# Nanobody substitutions against a SmpA/OmlA domain-containing lipoprotein

The target was the lipoprotein SmpA/OmlA domain-containing protein from Magnetospirillum sp. 64-120.

Target sequence: MDTPADSASPPTAPDAVKPPPPPRPATPVPARVDPARLQGISGEQAVAMLGRPQADEPQQLGRLWRWRKGACVLTLALYPEVQGGGLRVVASDFTGTSDPGACLGAMTRPGAGDGR

Starting nanobody, numbered sequentially: QVQLQESGGGLVQAGGSLRLSCAVSGSISDFNVLDWYRQAPGKQRELVASLALGRYTNYADSVKGRFTITRDNAKNTVYLQMNSLKPEDTAVYYCHAFYIRGGRVTDIYFYWGQGTQVTVSS

The predicted pose of the binder on its target:
């Protein structure tokens, strides 16, 4: 004559008395990428490295391109090349991070850092 | 305040040479881009020569091999050497520059000179 004192089907799993397993290895940390690699690259190389910018604004005769990953924002200033109608990165700026190399590494598309 | 002042324009016969100068009232080594533009009557202003990051040079196809952009940091001057001039090179030539203050791309300063006339007679 047992009264079911339990409220509904509780998780009756007795606690696993084992200590918690060791932490799983964290998701691999992206390798740092040296921000100096941005200096002087073309707009096409920037897209190949970082994907399409999430913002693209005119600035005088050039462009500002932005990417965000978490709190980190990368802004590139690009200026027209005379030949080919392309663009060249002439400045870069990171905000929202104390480690631009880690930020750039997290933004870089897989394989884009391949030295080829 | 940074100011750009062009000089060295004038009248020259086809096949001749001129050297344009652009004096910069600040330190020229701080500029991210130093350019020469030109504008012929009735045409849009066009980029002719560019010196980016102190080392990447680019030229319009119409002047490549004839024009050379250089700078002299000690004199705070950028030059455009123009050789083998053609009547089609007749235009007002403008110096242009910008720099990033404090490393922040949102703090960019752009400067234009007032222009110097180049007239190439046939």
């Amino acid at each position: 004559m047992d009264t079911p004192a339990d409220s509904a089907s509780p998780p009756t799993a007795p606690d696993a008395v084992k200590p918690p397993p060791p932490p799983r290895p964290a998701t691999p940390v992206p390798a740092r990428v040296d921000p100096a690699r941005l200096q002087g690259i073309s707009g096409e190389q920037a897209v190949a490295m970082l994907g399409r910018p999430q913002a693209d604004e005119p600035q005088q005769l050039g462009r500002l391109w932005r990417w965000r990953k978490g709190a980190c924002v990368l802004t590139l200033a690009l200026y027209p090349e005379v030949q080919g109608g392309g663009l060249r990165v002439v400045a870069s700026d990171f905000t929202g991070t104390s480690d631009p190399g880690a930020c750039l590494g997290a933004m870089t598309r897989p394989g884009a850092g391949d030295g080829r | 305040q940074v100011q750009l002042q062009e000089s060295g324009g004038g009248l020259v016969q086809a096949g001749g040479s001129l050297r344009l100068s652009c004096a910069v009232s600040g330190s020229i080594s701080d500029f991210n881009v130093l350019d020469w533009y030109r504008q012929a009557p009735g045409k849009q202003r066009e980029l002719v020569a560019s010196l980016a990051l102190g080392r990447y040079t680019n030229y319009a196809d119409s002047v490549k091999g004839r024009f050379t952009i250089t700078r002299d940091n000690a004199k705070n001057t950028v030059y455009l050497q123009m050789n083998s001039l053609k009547p089609e090179d007749t235009a007002v030539y403008y110096c242009h520059a910008f720099y990033i203050r404090g490393g922040r791309v949102t703090d960019i300063y752009f400067y234009w000179g007032q222009g110097t006339q180049v007239t190439v007679s046939s």

All structures and binding outcomes here were computed predictions rather than measurements.

## N58→S

N58→S in CDR2 was predicted to strengthen binding greatly. Asparagine had rested against V82 in a target loop, whereas serine hydrogen-bonded to that residue's backbone. The shorter side chain probably placed its polar group at a better distance from the loop. This candidate became the running best.

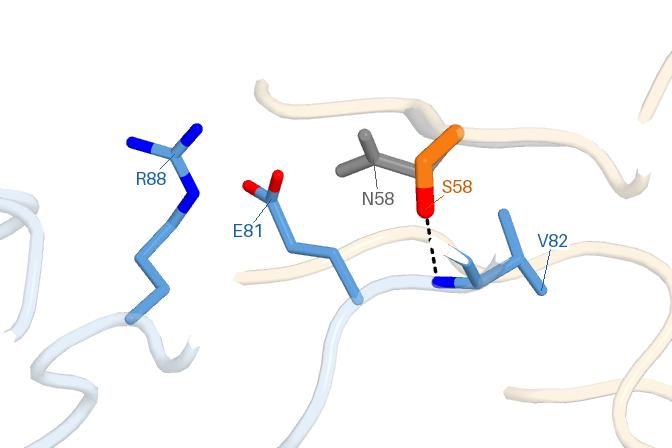
N58→S near target E81, V82 and R88, with the old side chain gray, the new one orange and target residues blue. Only one of the repeated predictions is pictured each time, with dashes for its possible hydrogen bonds; only those that persist from model to model count as bonds in the text.

## Y56→F

Predicted binding was essentially unchanged by Y56→F in CDR2. Both rings lay against target G40 and R88, suggesting that the hydroxyl contributed little. A backbone hydrogen bond between binder Y59 and target Q83 disappeared without evident cost. Tyrosine stayed.

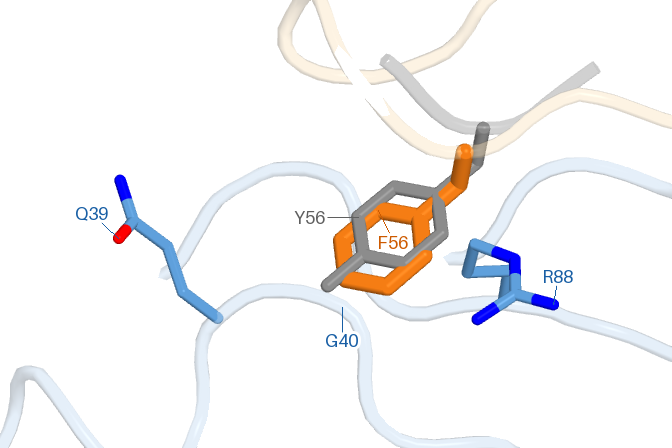
Y56→F with target Q39, G40 and R88.

## V105→L

In CDR3, V105→L was expected to hurt. Valine had nestled among target L64, T75, A77, A91, S92 and D93, with backbone hydrogen bonds to Q59 and D93. Leucine touched only T75, L76, A77 and D93, and both bonds were gone. Its extra length may have pushed the CDR3 backbone away from the target's strands, and it was not kept.

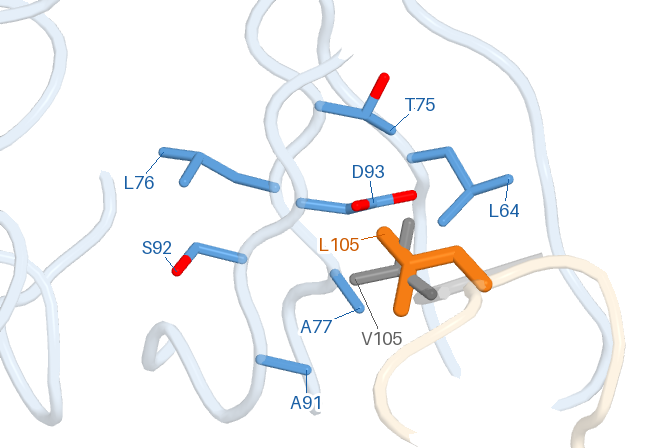
V105→L with target L64, T75, L76, A77, A91, S92 and D93.

## L53→S

L53→S in CDR2 was predicted to weaken binding severely. Leucine had covered target Q39 and V90, but the serine candidate could not be placed reliably on the target. A small polar residue presumably left too much of that hydrophobic contact unfilled, so leucine remained.

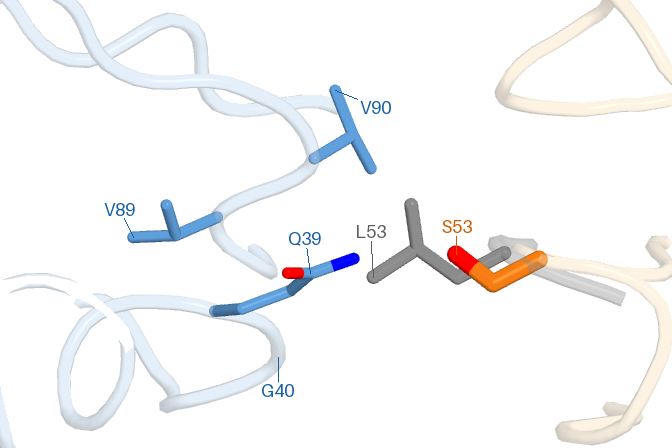
L53→S overlaid on the earlier design's pose, with target Q39, G40, V89 and V90.

## R104→K and F110→Y

Together, the CDR3 substitutions R104→K and F110→Y made little predicted difference. Lysine, like arginine in the running best, only grazed target D93. Tyrosine kept the contact with target Q60 and added a hydrogen bond to the backbone of Q59. Meanwhile, binder V105 lost its bond to target Q59, and binder Y59 its bond to target Q83. Gains and losses may have cancelled, and neither substitution was adopted.

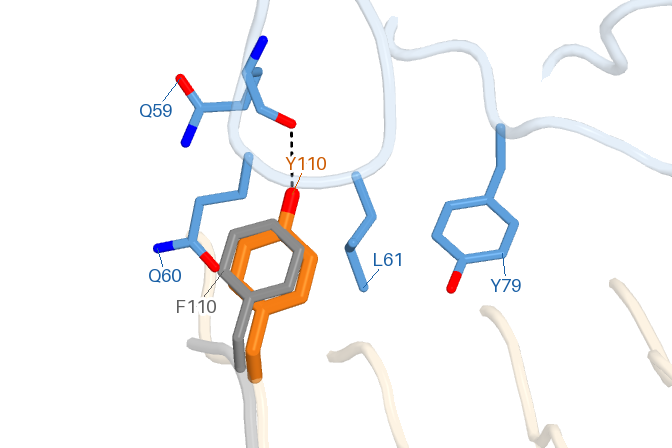
F110→Y with target Q59, Q60, L61 and Y79.

## L53→I

The model predicted weaker binding for L53→I. Isoleucine touched target Q39 and V90 just as leucine had, so the contacts did not explain the decline. Branching nearer the backbone may have fitted less well, which would make shape matter here alongside hydrophobicity. Leucine was retained.

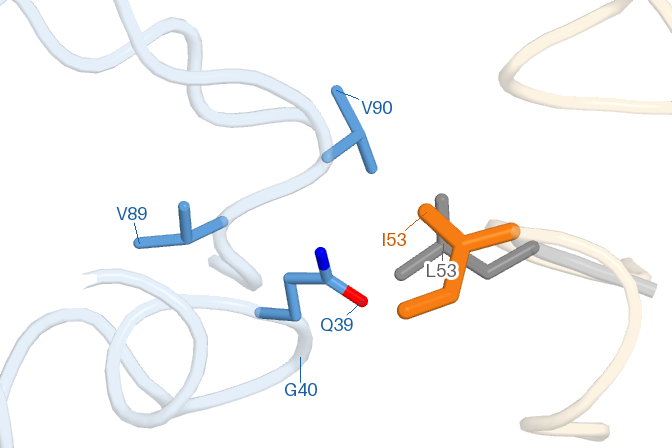
L53→I with target Q39, G40, V89 and V90.

## I108→S

I108→S in CDR3 was expected to help. Isoleucine had leaned on target Q59, while serine hydrogen-bonded to it, and binder F98 now reached Q59 too. A polar partner plausibly suited the glutamine better than a hydrocarbon did. Although the bond from binder Y59 to target Q83 was lost, this candidate became the running best, carrying S58 and S108.

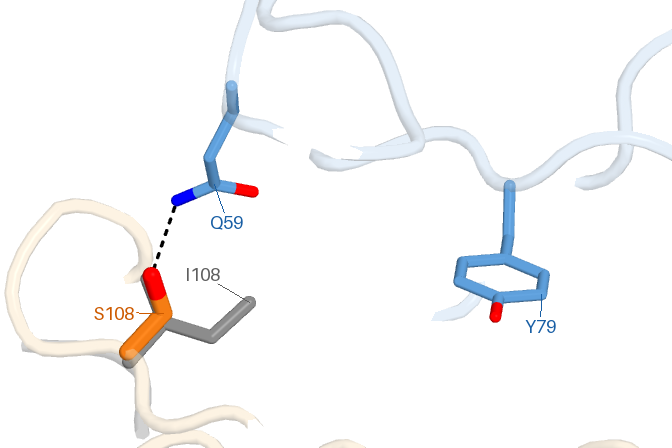
I108→S with target Q59 and Y79.

## Y59→I and G103→E

Combining Y59→I in CDR2 with G103→E in CDR3 left predicted binding about level. Before and after, position 59 only brushed target V82 and Q83, and position 103 only brushed S92 and D93. Their peripheral placement probably explained the tolerance, even though some contacts shifted elsewhere and binder H96 lost its hydrogen bond to target Y79. The pair was set aside.

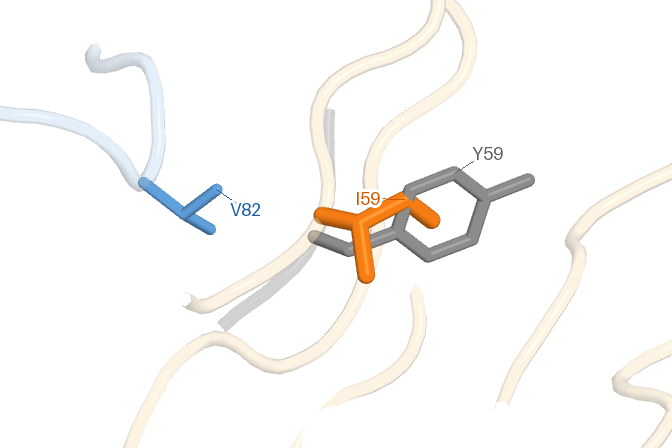
Y59→I with target V82.

## V33→M

V33→M in CDR1 was predicted to weaken binding. Methionine preserved valine's contacts with target Y79 and V90, but binder D35 and Y37 both lost hydrogen bonds to Y79, and binder F98 left target Q59. The longer side chain may have crowded the tyrosine out of position for its polar partners. Valine stayed.

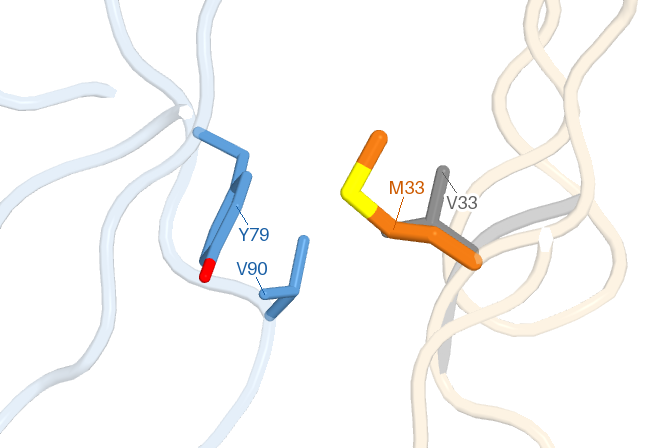
V33→M with target Y79 and V90.

## S58→K

Back in CDR2, S58→K was expected to hurt badly. Serine had both touched target V82 and hydrogen-bonded to its backbone, whereas lysine yielded no trustworthy pose. Taken with the asparagine result, this suggested a tight space that favored a short hydrogen-bonding side chain. Serine was kept.

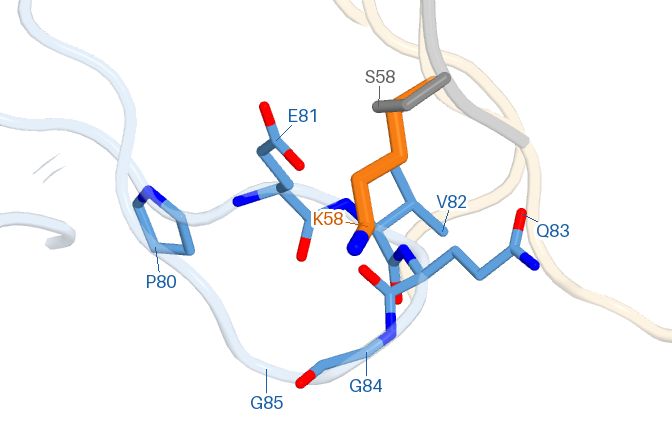
S58→K overlaid on the earlier design's pose, with the target stretch from P80 to G85.

## G103→A

On its own, G103→A had no appreciable effect on predicted binding. Glycine had skimmed target S92 and D93, and alanine skimmed only D93, so there seemed to be room for a methyl group but little for it to do. Binder R104 gained contact with target T95, while binder Y37 lost its bond to target Y79. The running best stood.

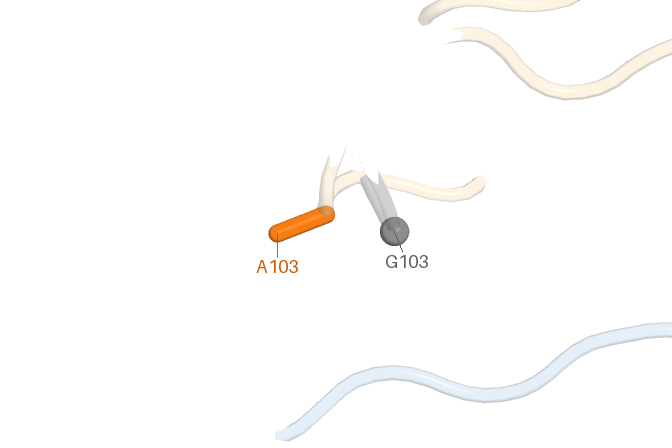
G103→A, with no target residue near enough to be drawn.

## F98→K

A steep drop in predicted binding followed F98→K in CDR3. The phenyl ring had lain against target Q59, Y79 and V90, and with lysine no dependable complex emerged. A flexible, charged chain was probably a poor replacement for a flat ring on this largely nonpolar patch. The candidate was dropped.

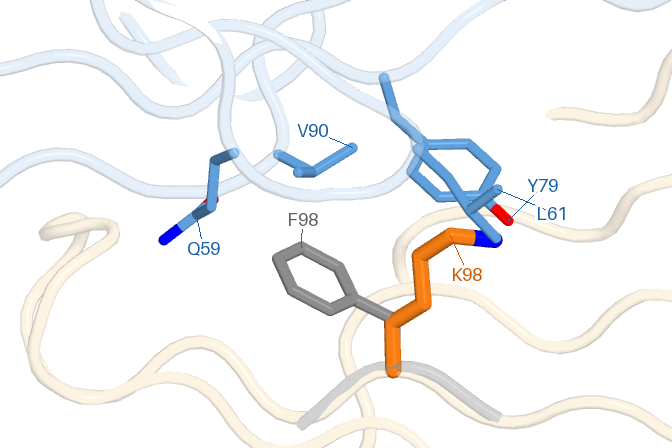
F98→K overlaid on the earlier design's pose, with target Q59, L61, Y79 and V90.

## S50→R and R104→Q

S50→R in CDR2, paired with R104→Q in CDR3, was predicted to weaken binding sharply. Serine had made no consistent target contact, while arginine reached Y79 and V82 and hydrogen-bonded to the backbone of P80. Despite this and other gains, binder D35 and Y37 lost their bonds to target Y79, and binder Y56 left target R88.

At position 104, glutamine could not maintain the salt bridge that arginine made to target D93 in the running best. Crowding around Y79, the lost charge pair or both may have been responsible. Neither substitution was carried forward.

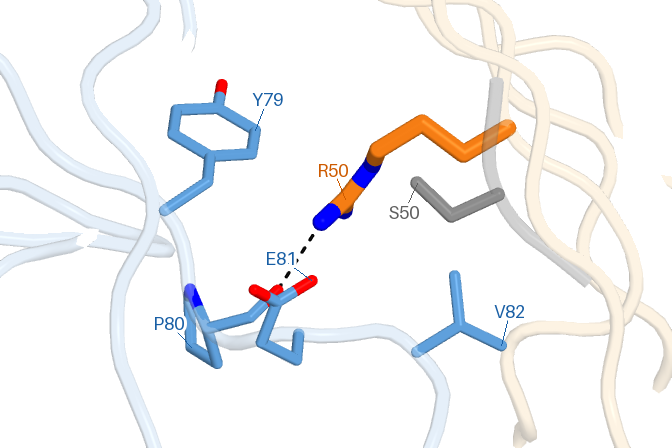
S50→R with target Y79, P80, E81 and V82.

## V105→Y

V105→Y was expected to hurt considerably. Tyrosine held no stable target contact, giving up valine's packing against the strands and its backbone bonds to Q59 and D93. Even the distant bond from binder S58 to target V82 vanished. As with leucine, the likely problem was too much bulk for a snug site, and valine remained.

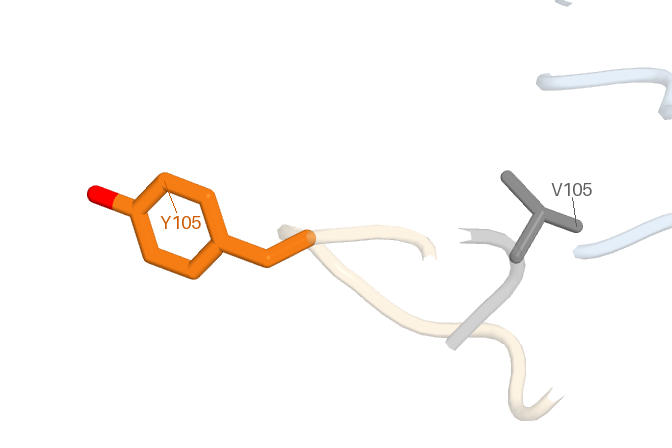
V105→Y with the old binder overlaid on the new pose and no target residue near enough to be drawn.

## S108→Q and F110→H

The CDR3 pair S108→Q and F110→H was predicted to strengthen binding. Glutamine gave up serine's hydrogen bond to target Q59 and only lightly touched Q59, L64 and A77. Histidine sat against target Q60 and L61, as phenylalanine had. Binder F98 also lost contact with Q59, and binder V105 lost its backbone bond to it.

These contacts did not account for the gain, and neither substitution could be credited alone. The candidate became the running best, with S58, Q108 and H110.

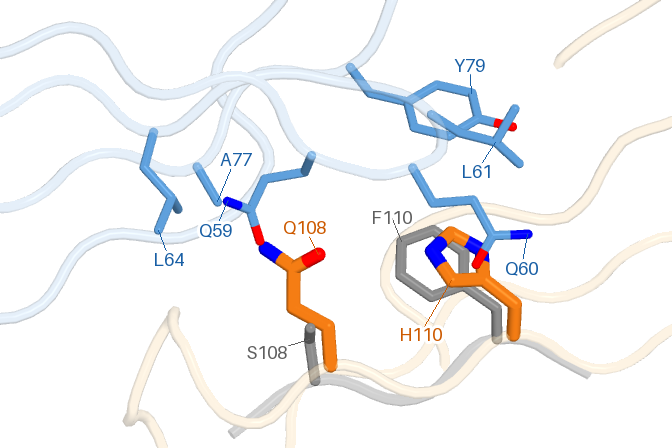
S108→Q and F110→H with target Q59, Q60, L61, L64, A77 and Y79.

## A52→L

With A52→L in CDR2, binding was predicted to weaken. Alanine had hardly reached target R88 and V90, while leucine pressed against both and against Y79. However, binder V33 lost contact with V90, D35 stopped packing against Y79, and H96 lost its hydrogen bond to Y79. Leucine seemingly displaced useful neighbors, and a salt bridge gained between binder R104 and target D93 did not compensate. Alanine stayed.

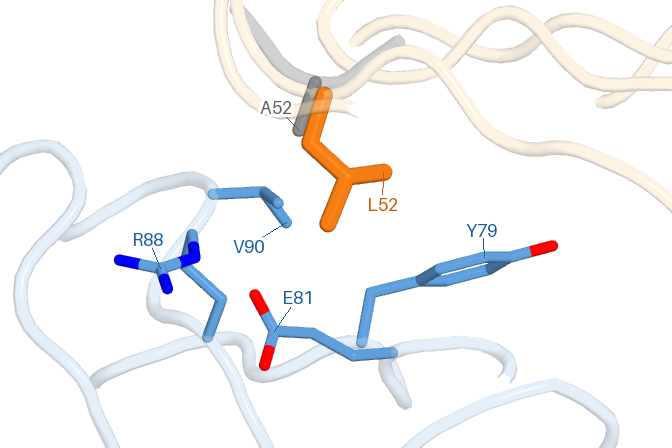
A52→L with target Y79, E81, R88 and V90.

## Y56→I

Y56→I was expected neither to help nor to hurt. Isoleucine kept the contacts with target G40 and R88, and binder R55 gained a hydrogen bond to the backbone of target Q39. Position 56 apparently did not require an aromatic ring, but the substitution was not adopted.

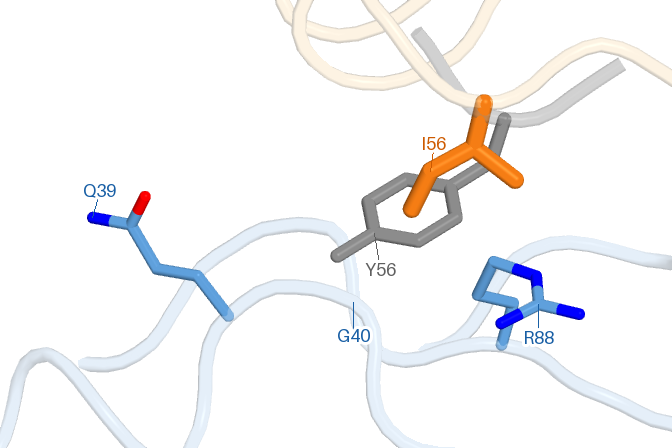
Y56→I with target Q39, G40 and R88.

## What the predictions favored for this target

The best design overall carried N58→S, I108→Q (by way of serine) and F110→H. It had a confidently modelled interface and was predicted to bind far better than the starting nanobody.

Final sequence: QVQLQESGGGLVQAGGSLRLSCAVSGSISDFNVLDWYRQAPGKQRELVASLALGRYTSYADSVKGRFTITRDNAKNTVYLQMNSLKPEDTAVYYCHAFYIRGGRVTDQYHYWGQGTQVTVSS

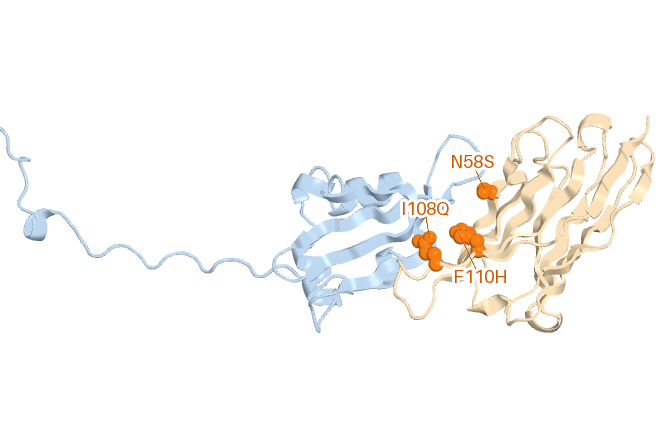
The final complex, with the target pale blue, the binder pale orange and side chains that differ from the start as orange spheres.

The interface centered on target Y79 and V90. Binder V33 and F98 packed against both, while D35, Y37 and H96 hydrogen-bonded to Y79 and N32 to the backbone of V90. Here the predictions favored a compact hydrophobic residue at binder position 33, an aromatic ring at 98 and leucine at 53.

On either side, they favored a short hydroxyl-bearing residue at 58 for the backbone of target V82, and valine at 105, tucked against the strands beside target D93. Near target Q59, Q60 and L61, polar residues did well: serine at 108, and then glutamine there together with histidine at 110. Binder position 56 tolerated other hydrophobic side chains, and 59 and 103 appeared permissive.

The predictions argued against added bulk at 33, 52 and 105, lysine at 58 or 98, serine or isoleucine at 53, and arginine at 50 combined with glutamine at 104. Extra contacts did not pay off in the models when the hydrogen bonds around target Y79 were lost along the way.